Refining a minibinder against arsenate reductase

A leucine on a loop of arsenate reductase, the target, lay within reach of several side chains of a 94-residue minibinder. Beside it, helices and loops formed a largely hydrophobic patch facing the binder's β-strands. Every structure here, and every judgment of whether binding rose, fell or held, was computed rather than measured.

Target sequence: MKRVAFICVHNSCRSQMAEAFGRILGLGVMEAYSAGTETRPAINQDAVRIMKEIGVDMELLQKPKLLEDIPAVDIVVTMGCNVSCPLLPCQHREDWGLDDPSGKSDEEFRVVRNLIQAKMKDLLRRLESGAV

Starting binder: DLLKEFFKAYLKKKGGKTVRFKFLDLNDKIKYITLSKDSLEDSFLSALLNEIGLSEDDVEIVSIFQFDDNIFTLTLYDKKTKKTMSFPLKFEVQ

Predicted starting complex, target first:
């Protein structure tokens, strides 16, 4: 089972939502982790609220973490933080190029949440087929 | 209860006679339960709790959320530890 790390700068919003989708949709296919280079003390509360709309309570099992707090992984997925994201050793790397919804409307959070879900389903398809 | 209504509404529409559930136990180990569709309403919770080492008397169902066509999250309250637990389960009708 492949280990996948979802990375953004603060590990408070996009990467936390990705970890949640990876843990739920990826059951038996991937081990999902997330981390950042500069953590916040808590998960973004708009992200928490928006994920609760679909029955996911991220704060139950998840918290902001530094890169050093996660194990070595097989796959690294960046949320769109090209310049400030350090290189982690891994077998496969991709960037999802997601907009940062922090400080924006609930609709913008839902757009990003739904994009993360769609990209997660595509990643899982590729994992199950052996393409990645 | 919540499980009974969930299984009636959701699995009644699918073909096949058995359902296999995949989930992670409390030690992050993958576990499987296979049940007939006829026994789901009466047997699912006891089968799940047996695999994770809990008794029905010690837990309450907090919620069931359908996440996708074949994934739902079951949230339980453990009366002894006074904590909630969430179990995503992936299922396949066979």
């Amino acid at each position: 089972m492949k280990r996948v790390a979802f990375i953004c700068v603060h590990n408070s919003c996009r990467s936390q939502m990705a970890e949640a989708f990876g843990r739920i949709l990826g059951l038996g296919v991937m081990e999902a982790y997330s981390a950042g280079t500069e953590t916040r003390p808590a998960i973004n509360q708009d992200a928490v609220r928006i994920m609760k709309e679909i029955g996911v309570d991220m704060e139950l099992l998840q918290k902001p973490k530094l890169l050093e707090d996660i194990p070595a992984v097989d796959i690294v997925v960046t949320m769109g933080c090209n310049v400030s994201c350090p290189l982690l050793p891994c077998q496969h790397r991709e960037d999802w190029g997601l907009d940062d919804p922090s400080g924006k409307s609930d609709e913008e959070f839902r757009v990003v949440r739904n994009l993360i879900q769609a990209k997660m389903k595509d990643l899982l398809r590729r994992l199950e087929s052996g393409a990645v | 209860d919540l499980l009974k209504e969930f299984f009636k509404a959701y699995l009644k529409k699918k073909g096949g006679k058995t359902v296999r559930f995949k989930f992670l136990d409390l030690n992050d180990k993958i576990k499987y339960i296979t049940l007939s569709k006829d026994s789901l309403e009466d047997s699912f919770l006891s089968a799940l709790l047996n695999e994770i080492g809990l008794s029905e008397d010690d837990v309450e169902i907090v919620s069931i959320f359908q996440f996708d066509d074949n994934i739902f999250t079951l949230t339980l309250y453990d009366k002894k530890t006074k904590k909630t637990m969430s179990f995503p389960l992936k299922f396949e009708v066979q």

Each step was built on and compared with the reference, the best design so far.

Step 1 combined F23W, F67I and L89I. Binder Phe67, on strand 3, had rested against target Phe21, Ile24, Leu25 and Val56, while binder Phe23 and Leu89 grazed the target's loop leucine, Leu27. Set against the reference, the variant was indistinguishable in predicted binding. The binder shifted, and Ile67 traded the hydrophobic contacts for a backbone hydrogen bond to target Gln117. New contacts elsewhere, including binder Ile71 with target Ile24, may have compensated.

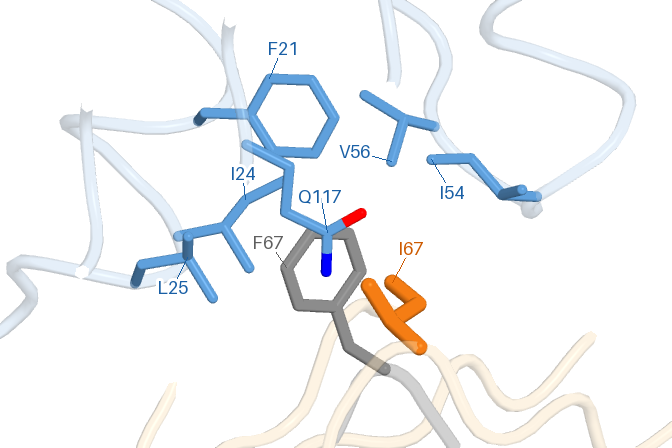
F67I near target Phe21, Ile24, Leu25 and Gln117, with the old side chain gray, the new one orange and target residues blue. These views use one predicted model apiece and draw its polar contacts as dashes; some don't hold up in repeat predictions, and the text doesn't count them.

Step 2 replaced the same ring on that hydrophobic patch through F67L alone, and predicted affinity held steady. Leu67 settled against target Ile54, and binder Thr73 took over from Phe65 in touching target Gly55. A smaller nonpolar side chain was apparently tolerated.

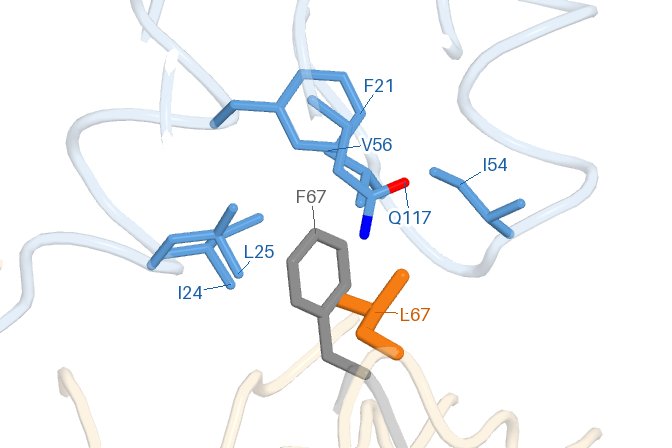
F67L among target Phe21, Ile24, Leu25, Ile54, Val56 and Gln117.

Step 3 combined L24I, I71M and S86A. Binder Leu24 had leaned on target Leu27 and binder Ile71 on target Leu25, while Ser86 brushed target Leu60. The outcome was a predicted loss of binding. The binder could not be placed reliably, so the contacts offered no explanation and no single substitution could be blamed.

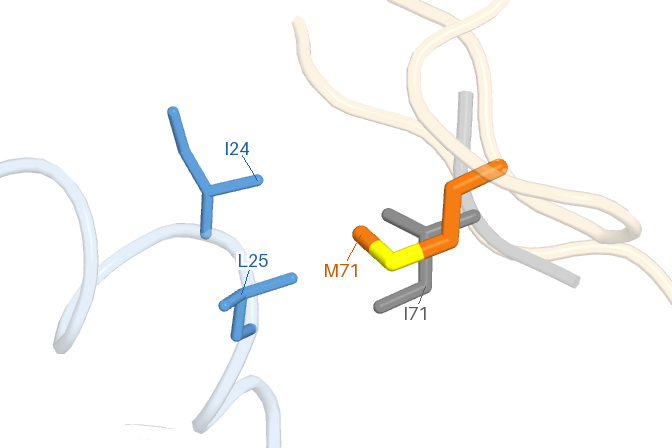
I71M beside target Ile24 and Leu25.

Step 4 made S86I on strand 5, where the serine had only just reached target Leu60. Predicted affinity was essentially unaltered. Both Ile86 and binder Thr84 now lay against that leucine, suggesting that more contact there was not enough by itself.

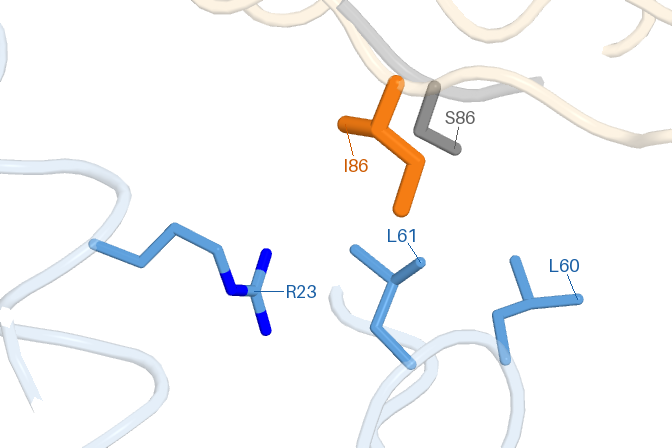
S86I near target Arg23, Leu60 and Leu61.

Step 5 made T84V on the same strand, where the threonine had skimmed target Leu60. Compared with the reference, modelled binding was about the same. Valine, with a methyl in place of the hydroxyl, sat more snugly on the leucine, again apparently to little effect.

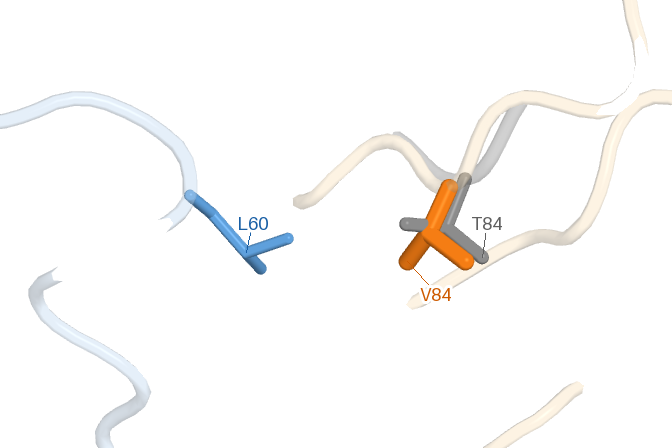
T84V beside target Leu60.

Step 6 combined K22F, I30W and D68Q. Binder Lys22 had lightly touched target Leu27 and Gly28, Ile30 had grazed target Met1 and Gly28, and Asp68 had formed a salt bridge with target Lys121. With these substitutions, predicted affinity fell, and no dependable arrangement emerged. The added aromatic bulk, the lost charge pair or both could have been responsible.

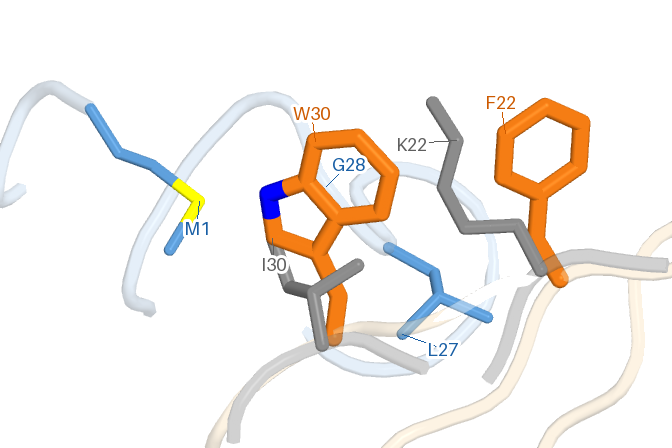
I30W and K22F, laid onto the reference's pose, near target Met1, Leu27 and Gly28.

Step 7, F67Y, added a hydroxyl to the ring lying on target Phe21, Ile24, Leu25 and Val56. The result was a loss of predicted binding, with the binder's placement uncertain. Since leucine had been tolerated, the likely problem was fitting a longer, polar-tipped side chain into nonpolar surroundings.

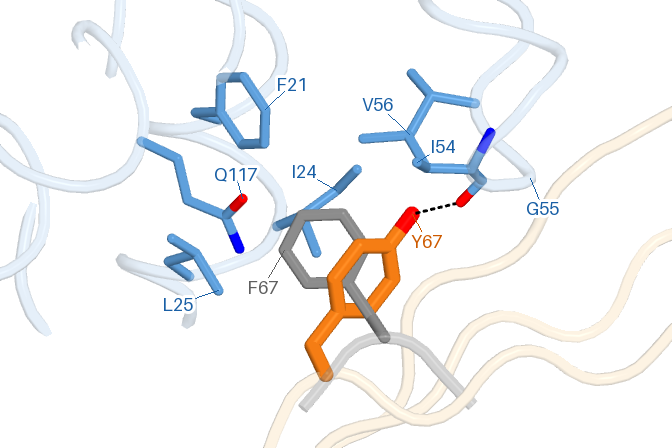
F67Y among target residues including Phe21, Ile24, Leu25 and Val56.

Step 8 combined F67L at that patch with T84L and P88L, where the old residues had brushed target Leu60 and Leu27, respectively. Expected affinity was compromised, and the complex could not be modelled with confidence. F67L alone had been neutral, which pointed to the other substitutions or the combination. Proline restricts the backbone, so replacing it may have reshaped strand 5.

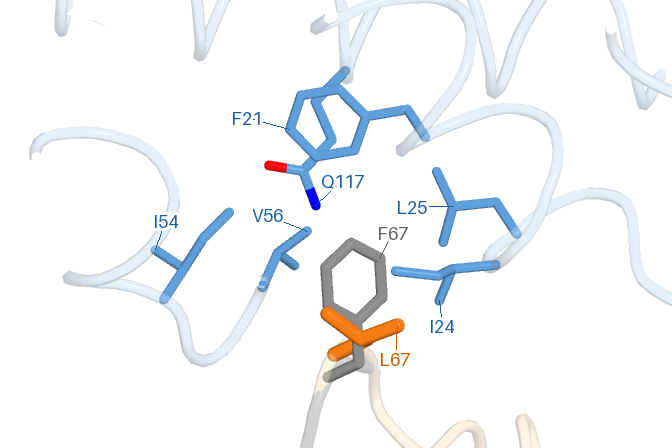
F67L, laid onto the reference's pose, near target Phe21, Ile24, Leu25, Ile54 and Val56.

Step 9, still built on the starting design, combined N27K, F65N and K90R. Binder Asn27, in a loop, had no lasting target contact, Phe65 covered target Ile54 and Gly55, and Lys90 on strand 5 skimmed target Leu25, Leu27, Val29 and Glu128. The variant's predicted binding was superior, and it became the reference. Arg90 hydrogen-bonded to the backbone of target Leu25 and Leu27, Asn65 kept touching target Ile54, and binder Lys27 stayed unengaged. Binder Ile71 and Thr73 also closed on target Ile24. Arginine's guanidinium group can donate hydrogen bonds to several carbonyls at once, a plausible source of the gain, although K90R was never tested alone.

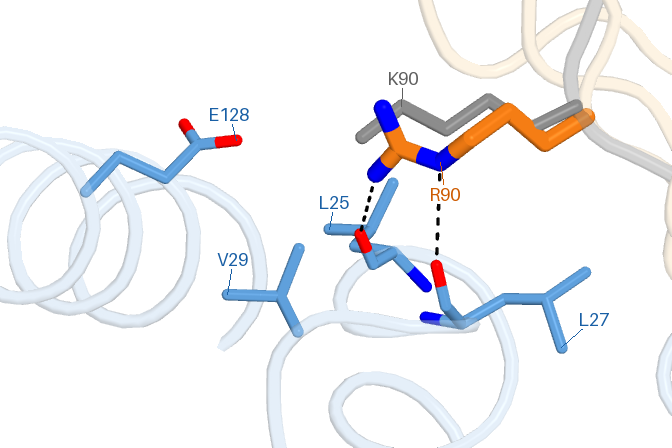
K90R near target Leu25, Leu27, Val29 and Glu128.

Step 10 introduced T84N, where the threonine now grazed target Asp57. Computed affinity stayed level. Asn84 only brushed target Leu60, so the position was probably too loosely engaged to matter in this design.

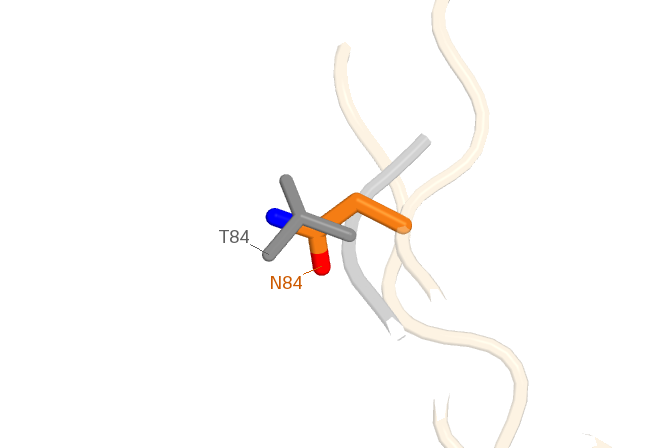
T84N, with no target residue close enough to draw.

Step 11 made F87V, at a strand 5 residue with no sustained target contact. The outcome was weaker predicted binding. Val87 made no such contact either, yet binder Asp28 lost a salt bridge with target Arg23, and Ile71 parted from target Ile24. The phenylalanine may have supported the fold that positioned them.

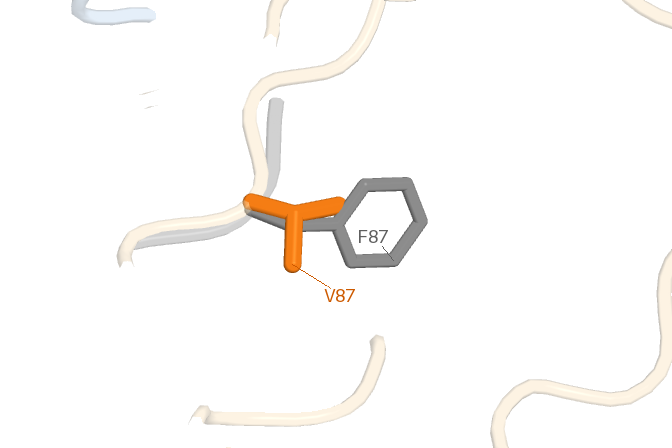
F87V, with no target residue near enough to show.

Step 12 made S86L, where the serine now hydrogen-bonded to the backbone of target Gly55. Predicted affinity was greatly improved, and this variant became the reference. Leu86 nestled against target Val56 and Leu61, while binder Asn65 gained contact with target Gly55 and Thr84 with target Leu60. Burying nonpolar surface probably outweighed the lost hydrogen bond. Isoleucine had brought no gain in step 4, perhaps because it branches closer to the backbone, or because that design lacked the step 9 substitutions.

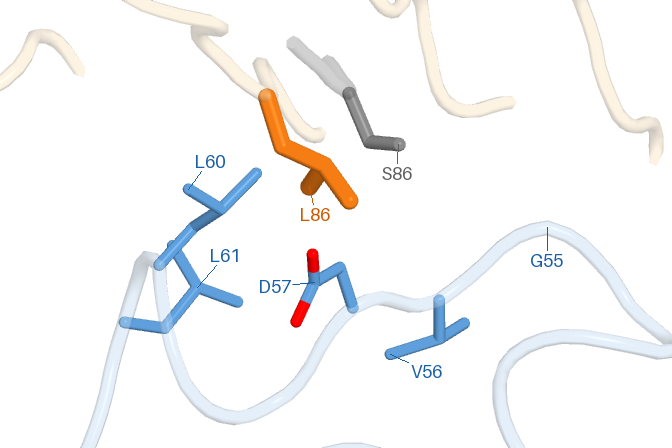
S86L among target Gly55, Val56, Asp57, Leu60 and Leu61.

Step 13 made L24H on strand 1, where the binder's leucine had rested on target Leu27. Against the reference, modelled binding was inferior. His24 kept that contact, but Asn65 slipped from target Gly55 and Leu86 from target Val56. The more polar ring may have suited a leucine partner poorly and nudged the whole sheet.

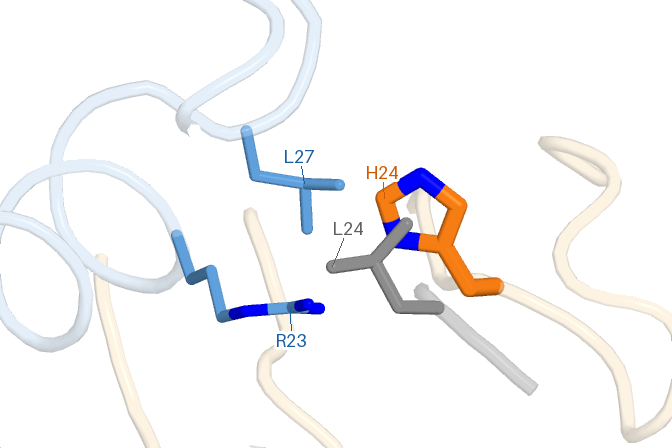
L24H near target Arg23 and Leu27.

Step 14 repeated T84N, with the threonine now lying against target Leu60. Predicted affinity rose, and the substitution was carried into the reference. Asn84 lay against the same leucine, so the contacts did not explain the gain. The only sequence difference from step 10 was binder Leu86, suggesting that asparagine's value depended on this neighbor.

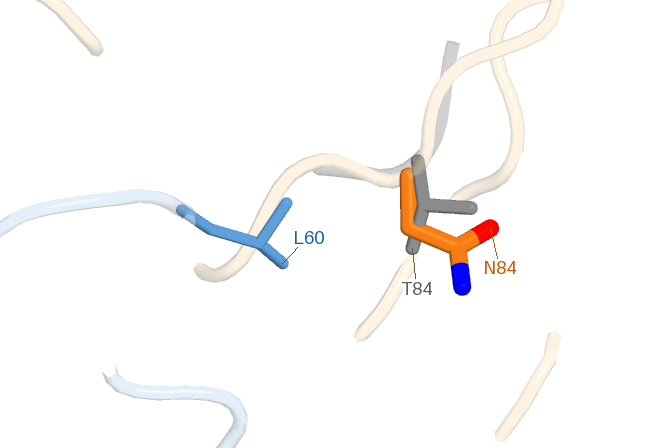
T84N beside target Leu60.

Step 15 made Q66K on strand 3, where the glutamine had no persistent target contact. The outcome was no real change in predicted binding. Lys66 was equally unengaged, which probably made its charge unimportant.

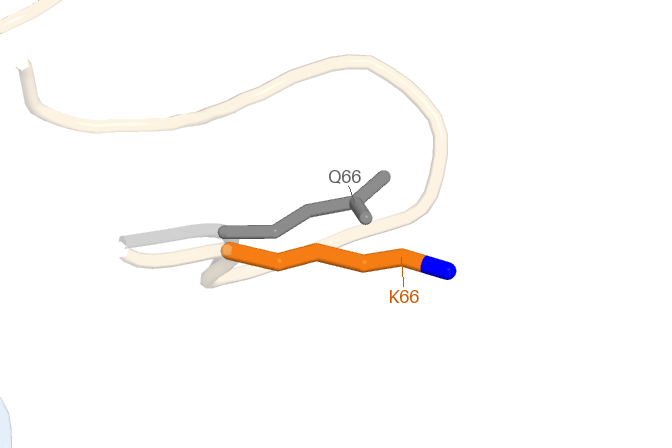
Q66K, with no target residue within drawing range.

Step 16 made I30K on strand 2, where the isoleucine had lightly touched target Met1, Leu27 and Gly28. Computed affinity was reduced. Lys30 made only glancing contact with target Met1 and Glu31 and formed no salt bridge. Isoleucine may have better suited both the strand and the nonpolar surface nearby.

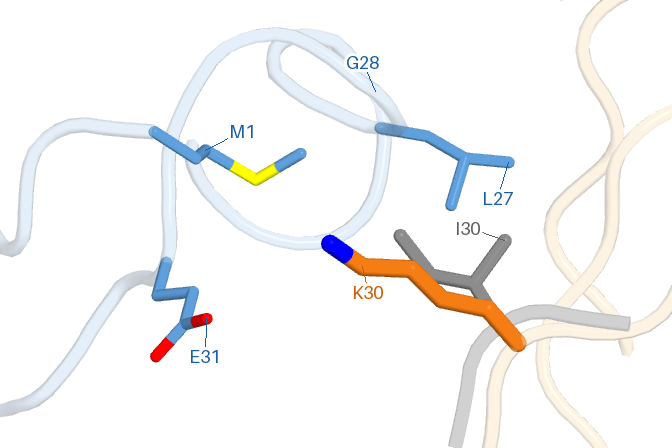
I30K near target Met1, Leu27, Gly28 and Glu31.

Step 17 made I71Y on strand 4, where the isoleucine had pressed against target Ile24 and Leu25. Set against the reference, predicted binding was far inferior, and no trustworthy placement was found. A large ring with a polar tip probably could not fit against the target helix.

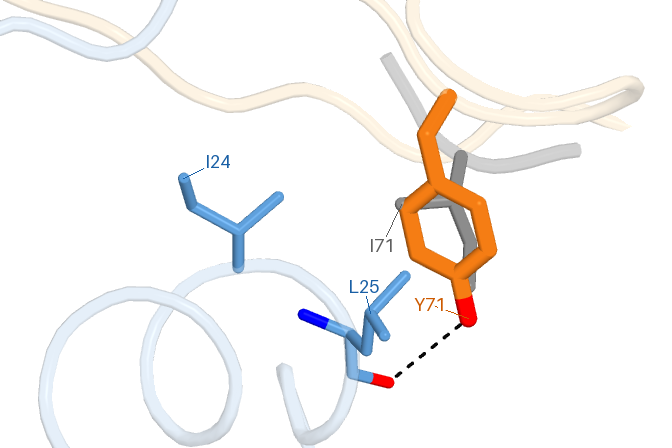
I71Y beside target Ile24 and Leu25.

The best design was that of step 14, carrying N27K, F65N, T84N, S86L and K90R. Its predicted binding was far better than that of the start, and its interface was modelled with confidence.

Final binder: DLLKEFFKAYLKKKGGKTVRFKFLDLKDKIKYITLSKDSLEDSFLSALLNEIGLSEDDVEIVSINQFDDNIFTLTLYDKKTKKNMLFPLRFEVQ

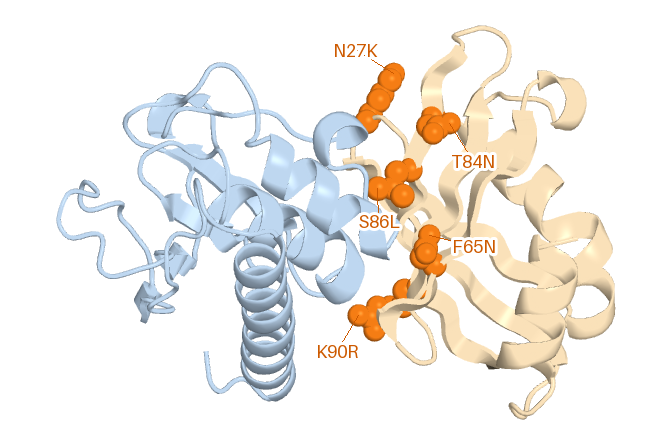
The final complex, with the target pale blue, the binder pale orange and the side chains that differ from the start as orange spheres.

The predictions favored a sheet that laid nonpolar side chains across the target's hydrophobic patch. In the final model, binder Phe67 covered target Ile24, Ile54 and Val56, Ile71 met target Ile24 and Leu25, and Thr73 and Pro88 also touched target Ile24. Binder Leu24 and Lys22 lay on target Leu27. Leucine at binder position 86, against target Leu61, gave the largest predicted gain, and with it in place asparagine was preferred at 84. Polar contacts completed the interface, with binder Arg90 bonding to the backbone of target Leu25 and Leu27 and binder Asp28 pairing with target Arg23, while Asn65 sufficed against target Ile54 and Gly55.

The predictions disfavored tyrosine at binder positions 67 and 71, histidine at 24 and lysine at 30, each of which brought a polar group toward nonpolar target surface. They also favored keeping binder Phe87 over a smaller valine, even though it made no lasting contact with the target.